User: What surface of the target does the binder cover?

Model: It covers a largely hydrophobic stretch of a C40 family peptidase from Mycobacteroides abscessus, made up of the N-terminal segment, a helix and nearby strands. Every structure and outcome here comes from prediction, with no binding measured.

User: These are the sequences.

Target: GFSLPNFGSLINAGRTNRTNATPTGDNRLRQAPMGSGGSAAAQQAVRAAMTKLGKPYVWGGTGPNGFDCSGLIQWSYAQAGVTIGRDTRAQLSGGMDVAPGDVTGGDAIFPKNSWGRDGKPGPAHVLMAISPTQCIEASTEGVPIKISPMPSSFVARRFVA

Starting binder: QTYIYAYLSEDEKKEKGRLLLFKFEGDLFIIVFIKNGDYMMWQTDNEKYALKMFKEMLKEIKR

With this binder as the reference, what do the replacements Y39P and M41Y do?

Model: The mutant is a poorer predicted binder. Binder Met41 forms a backbone hydrogen bond with target Ala32, and Tyr41 loses it, though it still packs there. Pro39 keeps Tyr39's contacts with target Arg47 and Met50, but proline lacks a backbone NH and suits strands badly. Either replacement could disturb the strand they share.

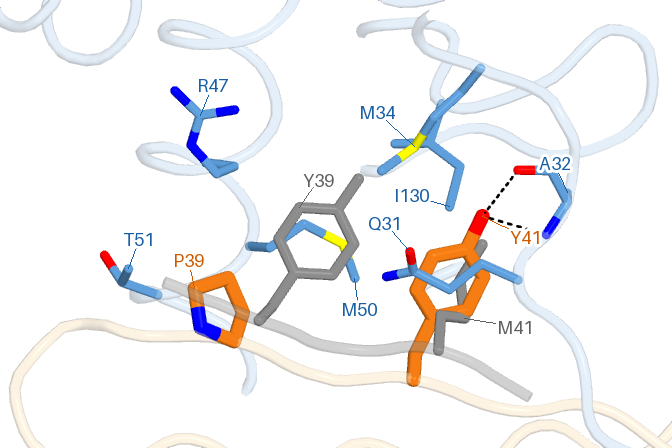
M41Y and Y39P near target Ala32, Arg47 and Met50, with old side chains gray, new ones orange and target residues blue. These views use one predicted model apiece and draw its polar contacts as dashes; only those that persist from model to model count as bonds in the text.

User: What about L20E with I34V?

Model: This is a much poorer predicted binder, with no reliable placement on the target. In the reference, binder Leu20 and Ile34 both rest against target Leu53. A charge beside that leucine may be costly, as may the shorter valine, but their effects cannot be separated.

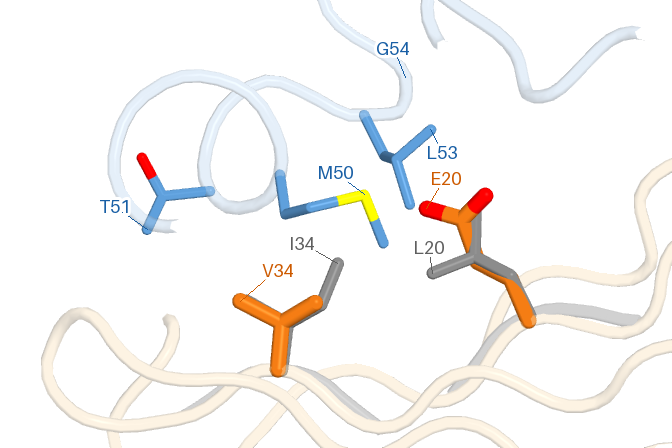
I34V and L20E with target Met50, Thr51, Leu53 and Gly54.

User: And D45Q with N46H?

Model: Predicted binding is about the same, so the reference stays. In this binder loop, Asp45 only grazes target Gly25, and Gln45 finds no lasting partner. His46 trades Asn46's hydrogen bond with target Asn27 for one to the Asp26 backbone, plausibly an even exchange.

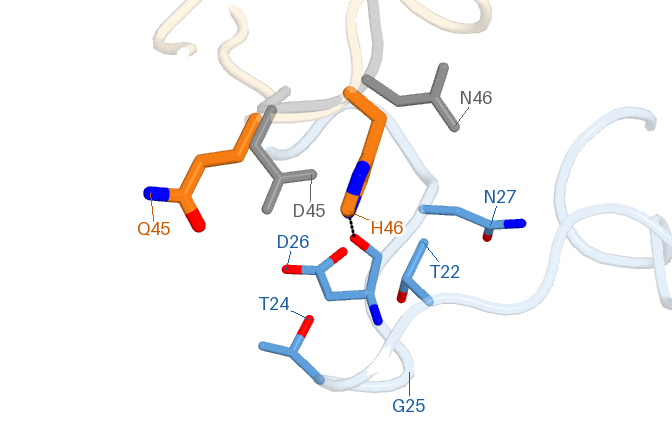
N46H and D45Q beside target Gly25, Asp26 and Asn27.

User: How do M41F and E60D fare?

Model: They make a poorer predicted binder. Binder Phe41 lies against target Leu29, Arg30 and Gln31, without the backbone bond to Ala32. The shorter Asp60 scarcely reaches target Asn6, Phe7 and Leu10, where Glu60 packs. Both aromatic replacements at 41 lose the same bond, suggesting that a ring fits badly, though neither comes alone.

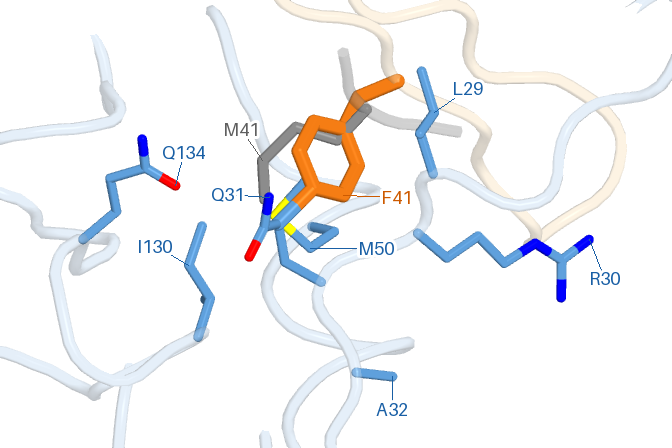
M41F with target Leu29, Arg30, Gln31 and Ala32.

User: What happens with F24Q and Y39F?

Model: The result is a better predicted binder and becomes the reference. Binder Phe24 only packs against target Ile147, Ser148 and Pro149, whereas Gln24 hydrogen-bonds to Gln134 and the Ile147 backbone while still touching the other two. Binder Phe39 keeps target Arg47 and Met50 and adds Met34. An amide may suit the polar groups at one site and a ring without a hydroxyl the methionines at the other.

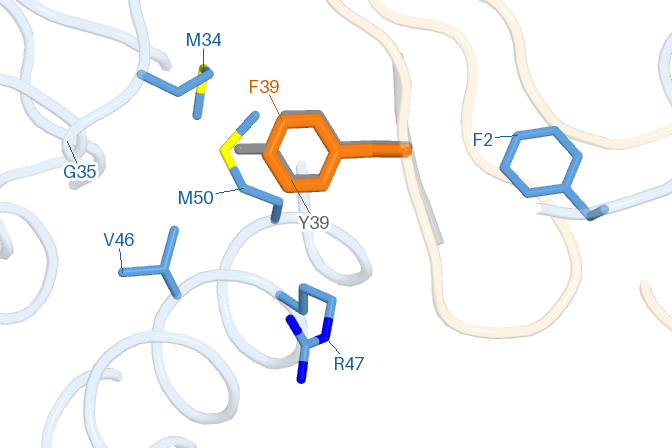
Y39F among target Met34, Val46, Arg47 and Met50.

User: What do L20K and M41A do to that reference?

Model: They give a far poorer predicted binder, for which no dependable pose emerges. Lysine puts a charge where binder Leu20 meets target Leu53, and alanine removes most of the Met41 side chain that packs on target Ala32 and Met34. The resemblance to the L20E mutant suggests that position 20 dislikes charge, although M41A could also be responsible.

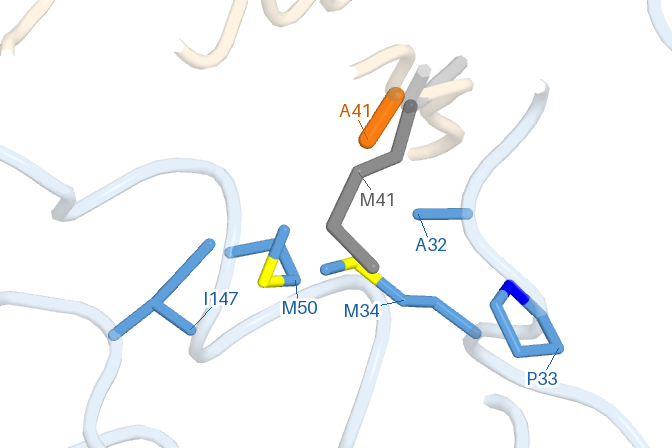
M41A with target Ala32, Pro33, Met34 and Met50.

User: How about E12V and I30M?

Model: Together they yield a poorer predicted binder. Binder Glu12 has a salt bridge with target Lys55, which valine cannot form. Met30 touches target Ile147 just as Ile30 does, but binder Phe22, Gln24 and Val32 each lose a contact. Either the missing charge pair or the looser packing could explain it.

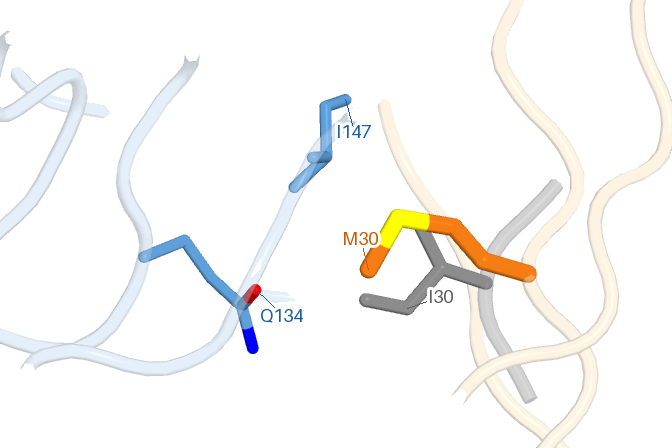
I30M beside target Gln134 and Ile147.

User: And I30L with N46H?

Model: This mutant is neither a better nor a poorer predicted binder, and is not kept. Binder Leu30 preserves the contact with target Ile147. His46 gives up Asn46's hydrogen bonds to target Asp26 and Asn27, which suggests that those bonds contribute little.

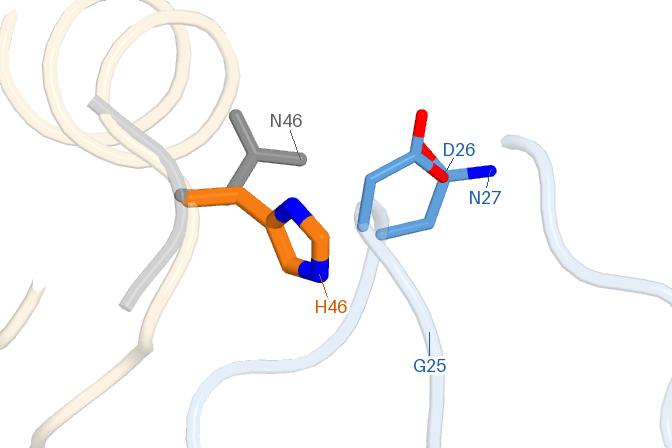
N46H near target Gly25, Asp26 and Asn27.

User: What comes of L20F and M40K?

Model: A better predicted binder, so both replacements join the reference. Binder Phe20 packs on target Leu53 as leucine does, and Lys40 keeps Met40's contacts with target Phe2 and Leu4, presumably through its hydrocarbon stem. Binder Phe39 gains target Ile130 and Met41 gains Met50, while some contacts go, including Gln24's bond to target Ile147. The larger ring may cover Leu53 better, but the contacts do not settle the cause.

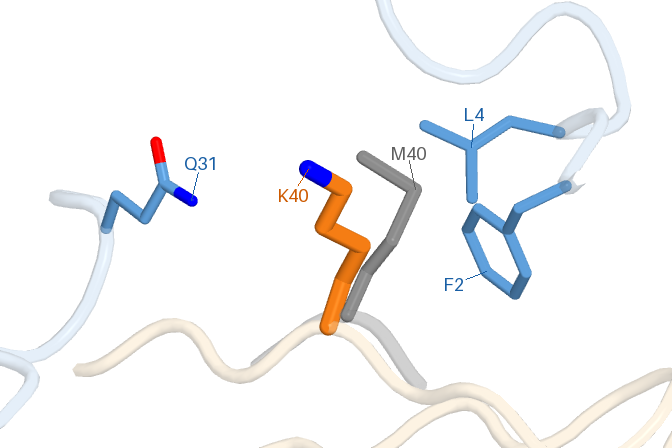
M40K with target Phe2, Leu4 and Gln31.

User: What is the effect of R18L and F33L?

Model: The mutant is a poorer predicted binder, and its pose shifts. Binder Arg18 hydrogen-bonds to the backbone of target Thr51 and Leu53, while Phe33 nestles among target Phe2, Leu4, Pro5 and Phe7. Neither leucine holds a stable contact, and binder Trp42 loses target Phe7 and Ile11. Two likely anchors disappear at once, so their shares are unclear.

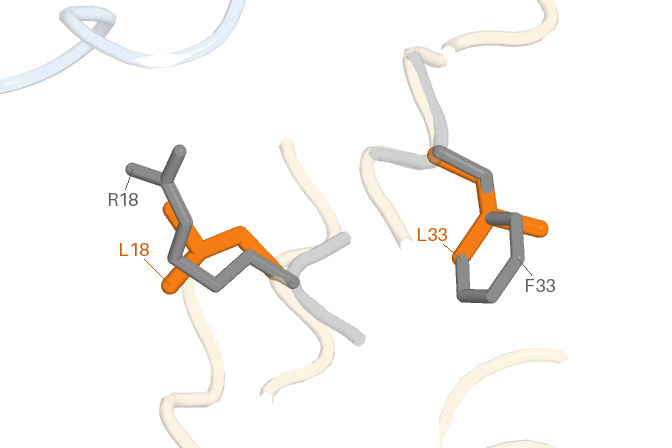
F33L and R18L, with the old binder laid onto the new pose and no target residue close enough to be drawn.

User: What about K35R and E60Q?

Model: They leave predicted binding essentially level, and the reference stands. Binder Lys35 just brushes target Phe2 and Ser3, whereas Arg35 packs on both and hydrogen-bonds to the Ser3 backbone. Gln60 keeps target Phe7 but loses Glu60's contacts with Asn6 and Leu10. The gain and loss may cancel, or both may be minor.

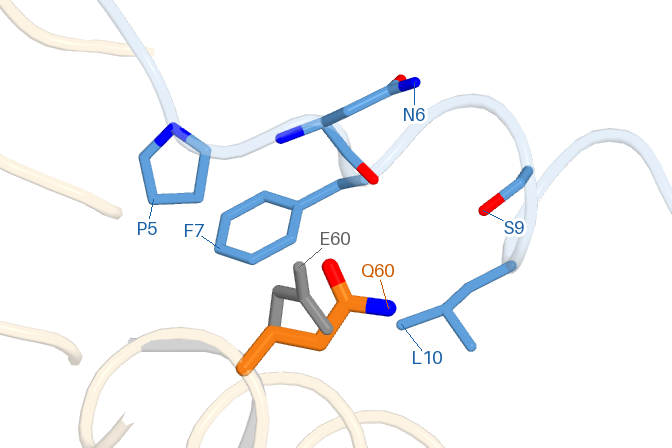
E60Q near target Asn6, Phe7 and Leu10.

User: And R18K with F20V?

Model: That pair makes a poorer predicted binder. Binder Lys18 keeps the hydrogen bond to the backbone of target Leu53 but loses arginine's bond to Thr51. Val20 still touches target Leu53, with much less surface to offer than phenylalanine. Either loss could matter.

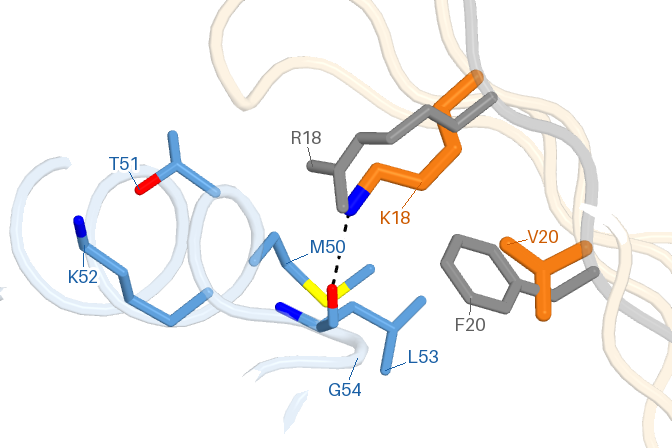
R18K and F20V with target Thr51, Lys52, Leu53 and Gly54.

User: How does the mutant with F22L and K35F compare?

Model: It is a comparable predicted binder and does not displace the reference. Binder Leu22 retains target Ile147 but lets go of Leu53 and Lys146, which Phe22 reaches. Phe35 packs on target Phe2 and Leu4, going beyond lysine's light touch, so hydrophobic contact gained there may offset the loss.

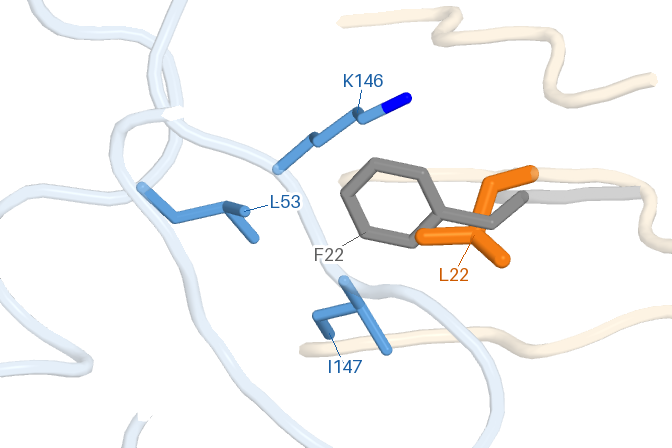
F22L with target Leu53, Lys146 and Ile147.

User: What do I31V and M53S do?

Model: They produce a better predicted binder, which becomes the reference. Binder Val31 keeps Ile31's contact with target Leu29. Ser53, in the binder's helix, also touches Leu29 but gives up Met53's contacts with target Leu10 and Ile11. New hydrogen bonds link binder Tyr49 to the backbone of target Leu10, and binder Thr2 to that of Ile147. Smaller side chains may let the partners settle together more comfortably, though neither replacement can be credited alone.

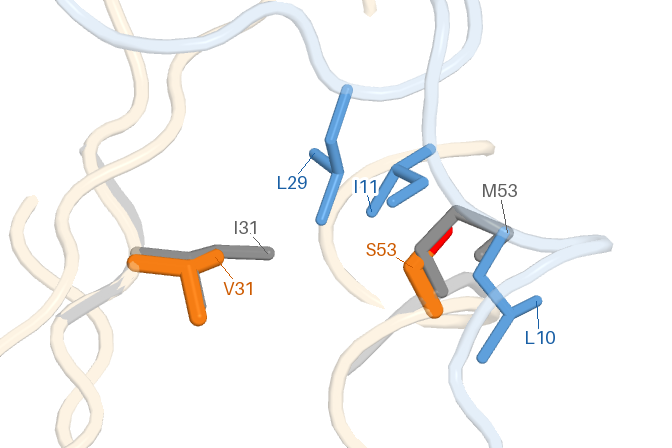
M53S and I31V with target Leu10, Ile11 and Leu29.

User: What about R18K with D45E?

Model: As a predicted binder it is on a par with the reference, which stays. Binder Lys18 bonds only to the backbone of target Thr51, and binder Thr2 loses its bond to Ile147. Glu45 forms a salt bridge with target Arg30, where the shorter aspartate has no stable contact, and this may compensate.

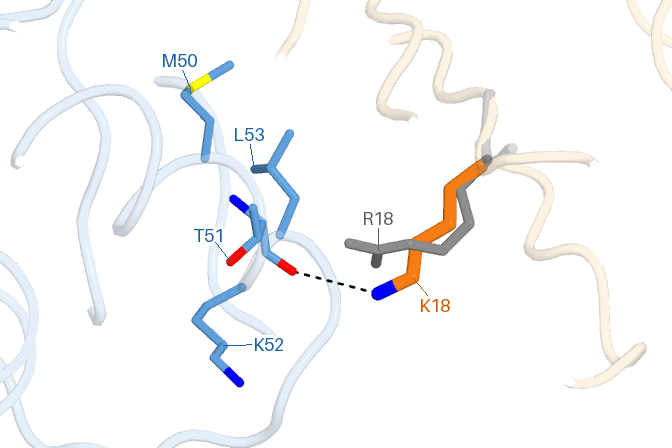
R18K beside target Met50, Thr51, Lys52 and Leu53.

User: And R18K with G37I?

Model: Predicted binding hardly moves, and neither replacement is kept. Binder Lys18 merely grazes target Thr51, without arginine's hydrogen bonds, and Ile37 stays as marginal to target Arg47 and Thr51 as glycine. With R18K tolerated in two mutants, F20V looks the likelier cause of the decline when those two are paired.

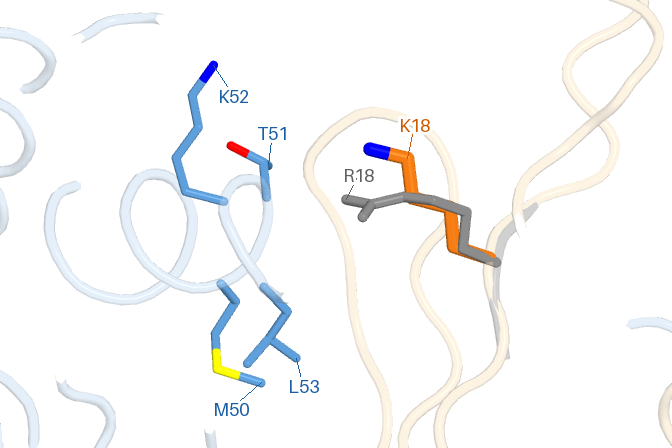
R18K with target Thr51, Leu53 and their neighbors Met50 and Lys52.

User: Which design is best overall?

Model: The one carrying L20F, F24Q, I31V, Y39F, M40K and M53S. It is a far better predicted binder than the start, with a confidently modelled interface.

Its sequence: QTYIYAYLSEDEKKEKGRLFLFKQEGDLFIVVFIKNGDFKMWQTDNEKYALKSFKEMLKEIKR

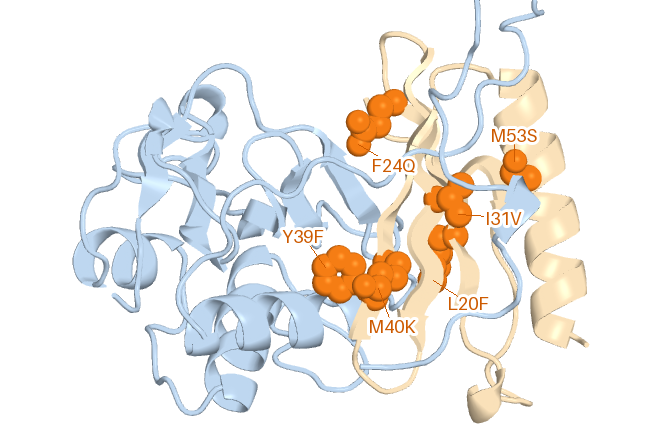
The whole final complex, with the target pale blue, the binder pale orange and side chains that differ from the start as orange spheres.

User: What does this target want from a binder?

Model: The predictions favor a strand running along the target's loop, with backbone bonds from binder Met41 to target Ala32 and from binder Gln43 to target Arg30. Flexible methionine at 41 appears to suit this arrangement.

Around it they favor hydrophobic cover: binder Phe20, Phe22, Val32 and Ile34 over target Leu53, binder Phe39 against target Met34 and Met50, and binder Phe33 and Trp42 against the target's N-terminal segment, including Phe7. At the edge, binder Gln24 offers an amide to target Gln134. Compact side chains at binder positions 31 and 53 appear to fit beside target Leu29, and lysine is accommodated at 40. Binder positions 35, 45 and 46 seem permissive, and lysine can apparently stand in for Arg18.

The predictions argue against charge or a small side chain at binder position 20, proline at 39, and rings or alanine at 41. They also disfavor swapping both Arg18 and Phe33 for leucine, and possibly losing binder Glu12's salt bridge. Because the replacements all come in pairs, each preference for a single position remains an inference.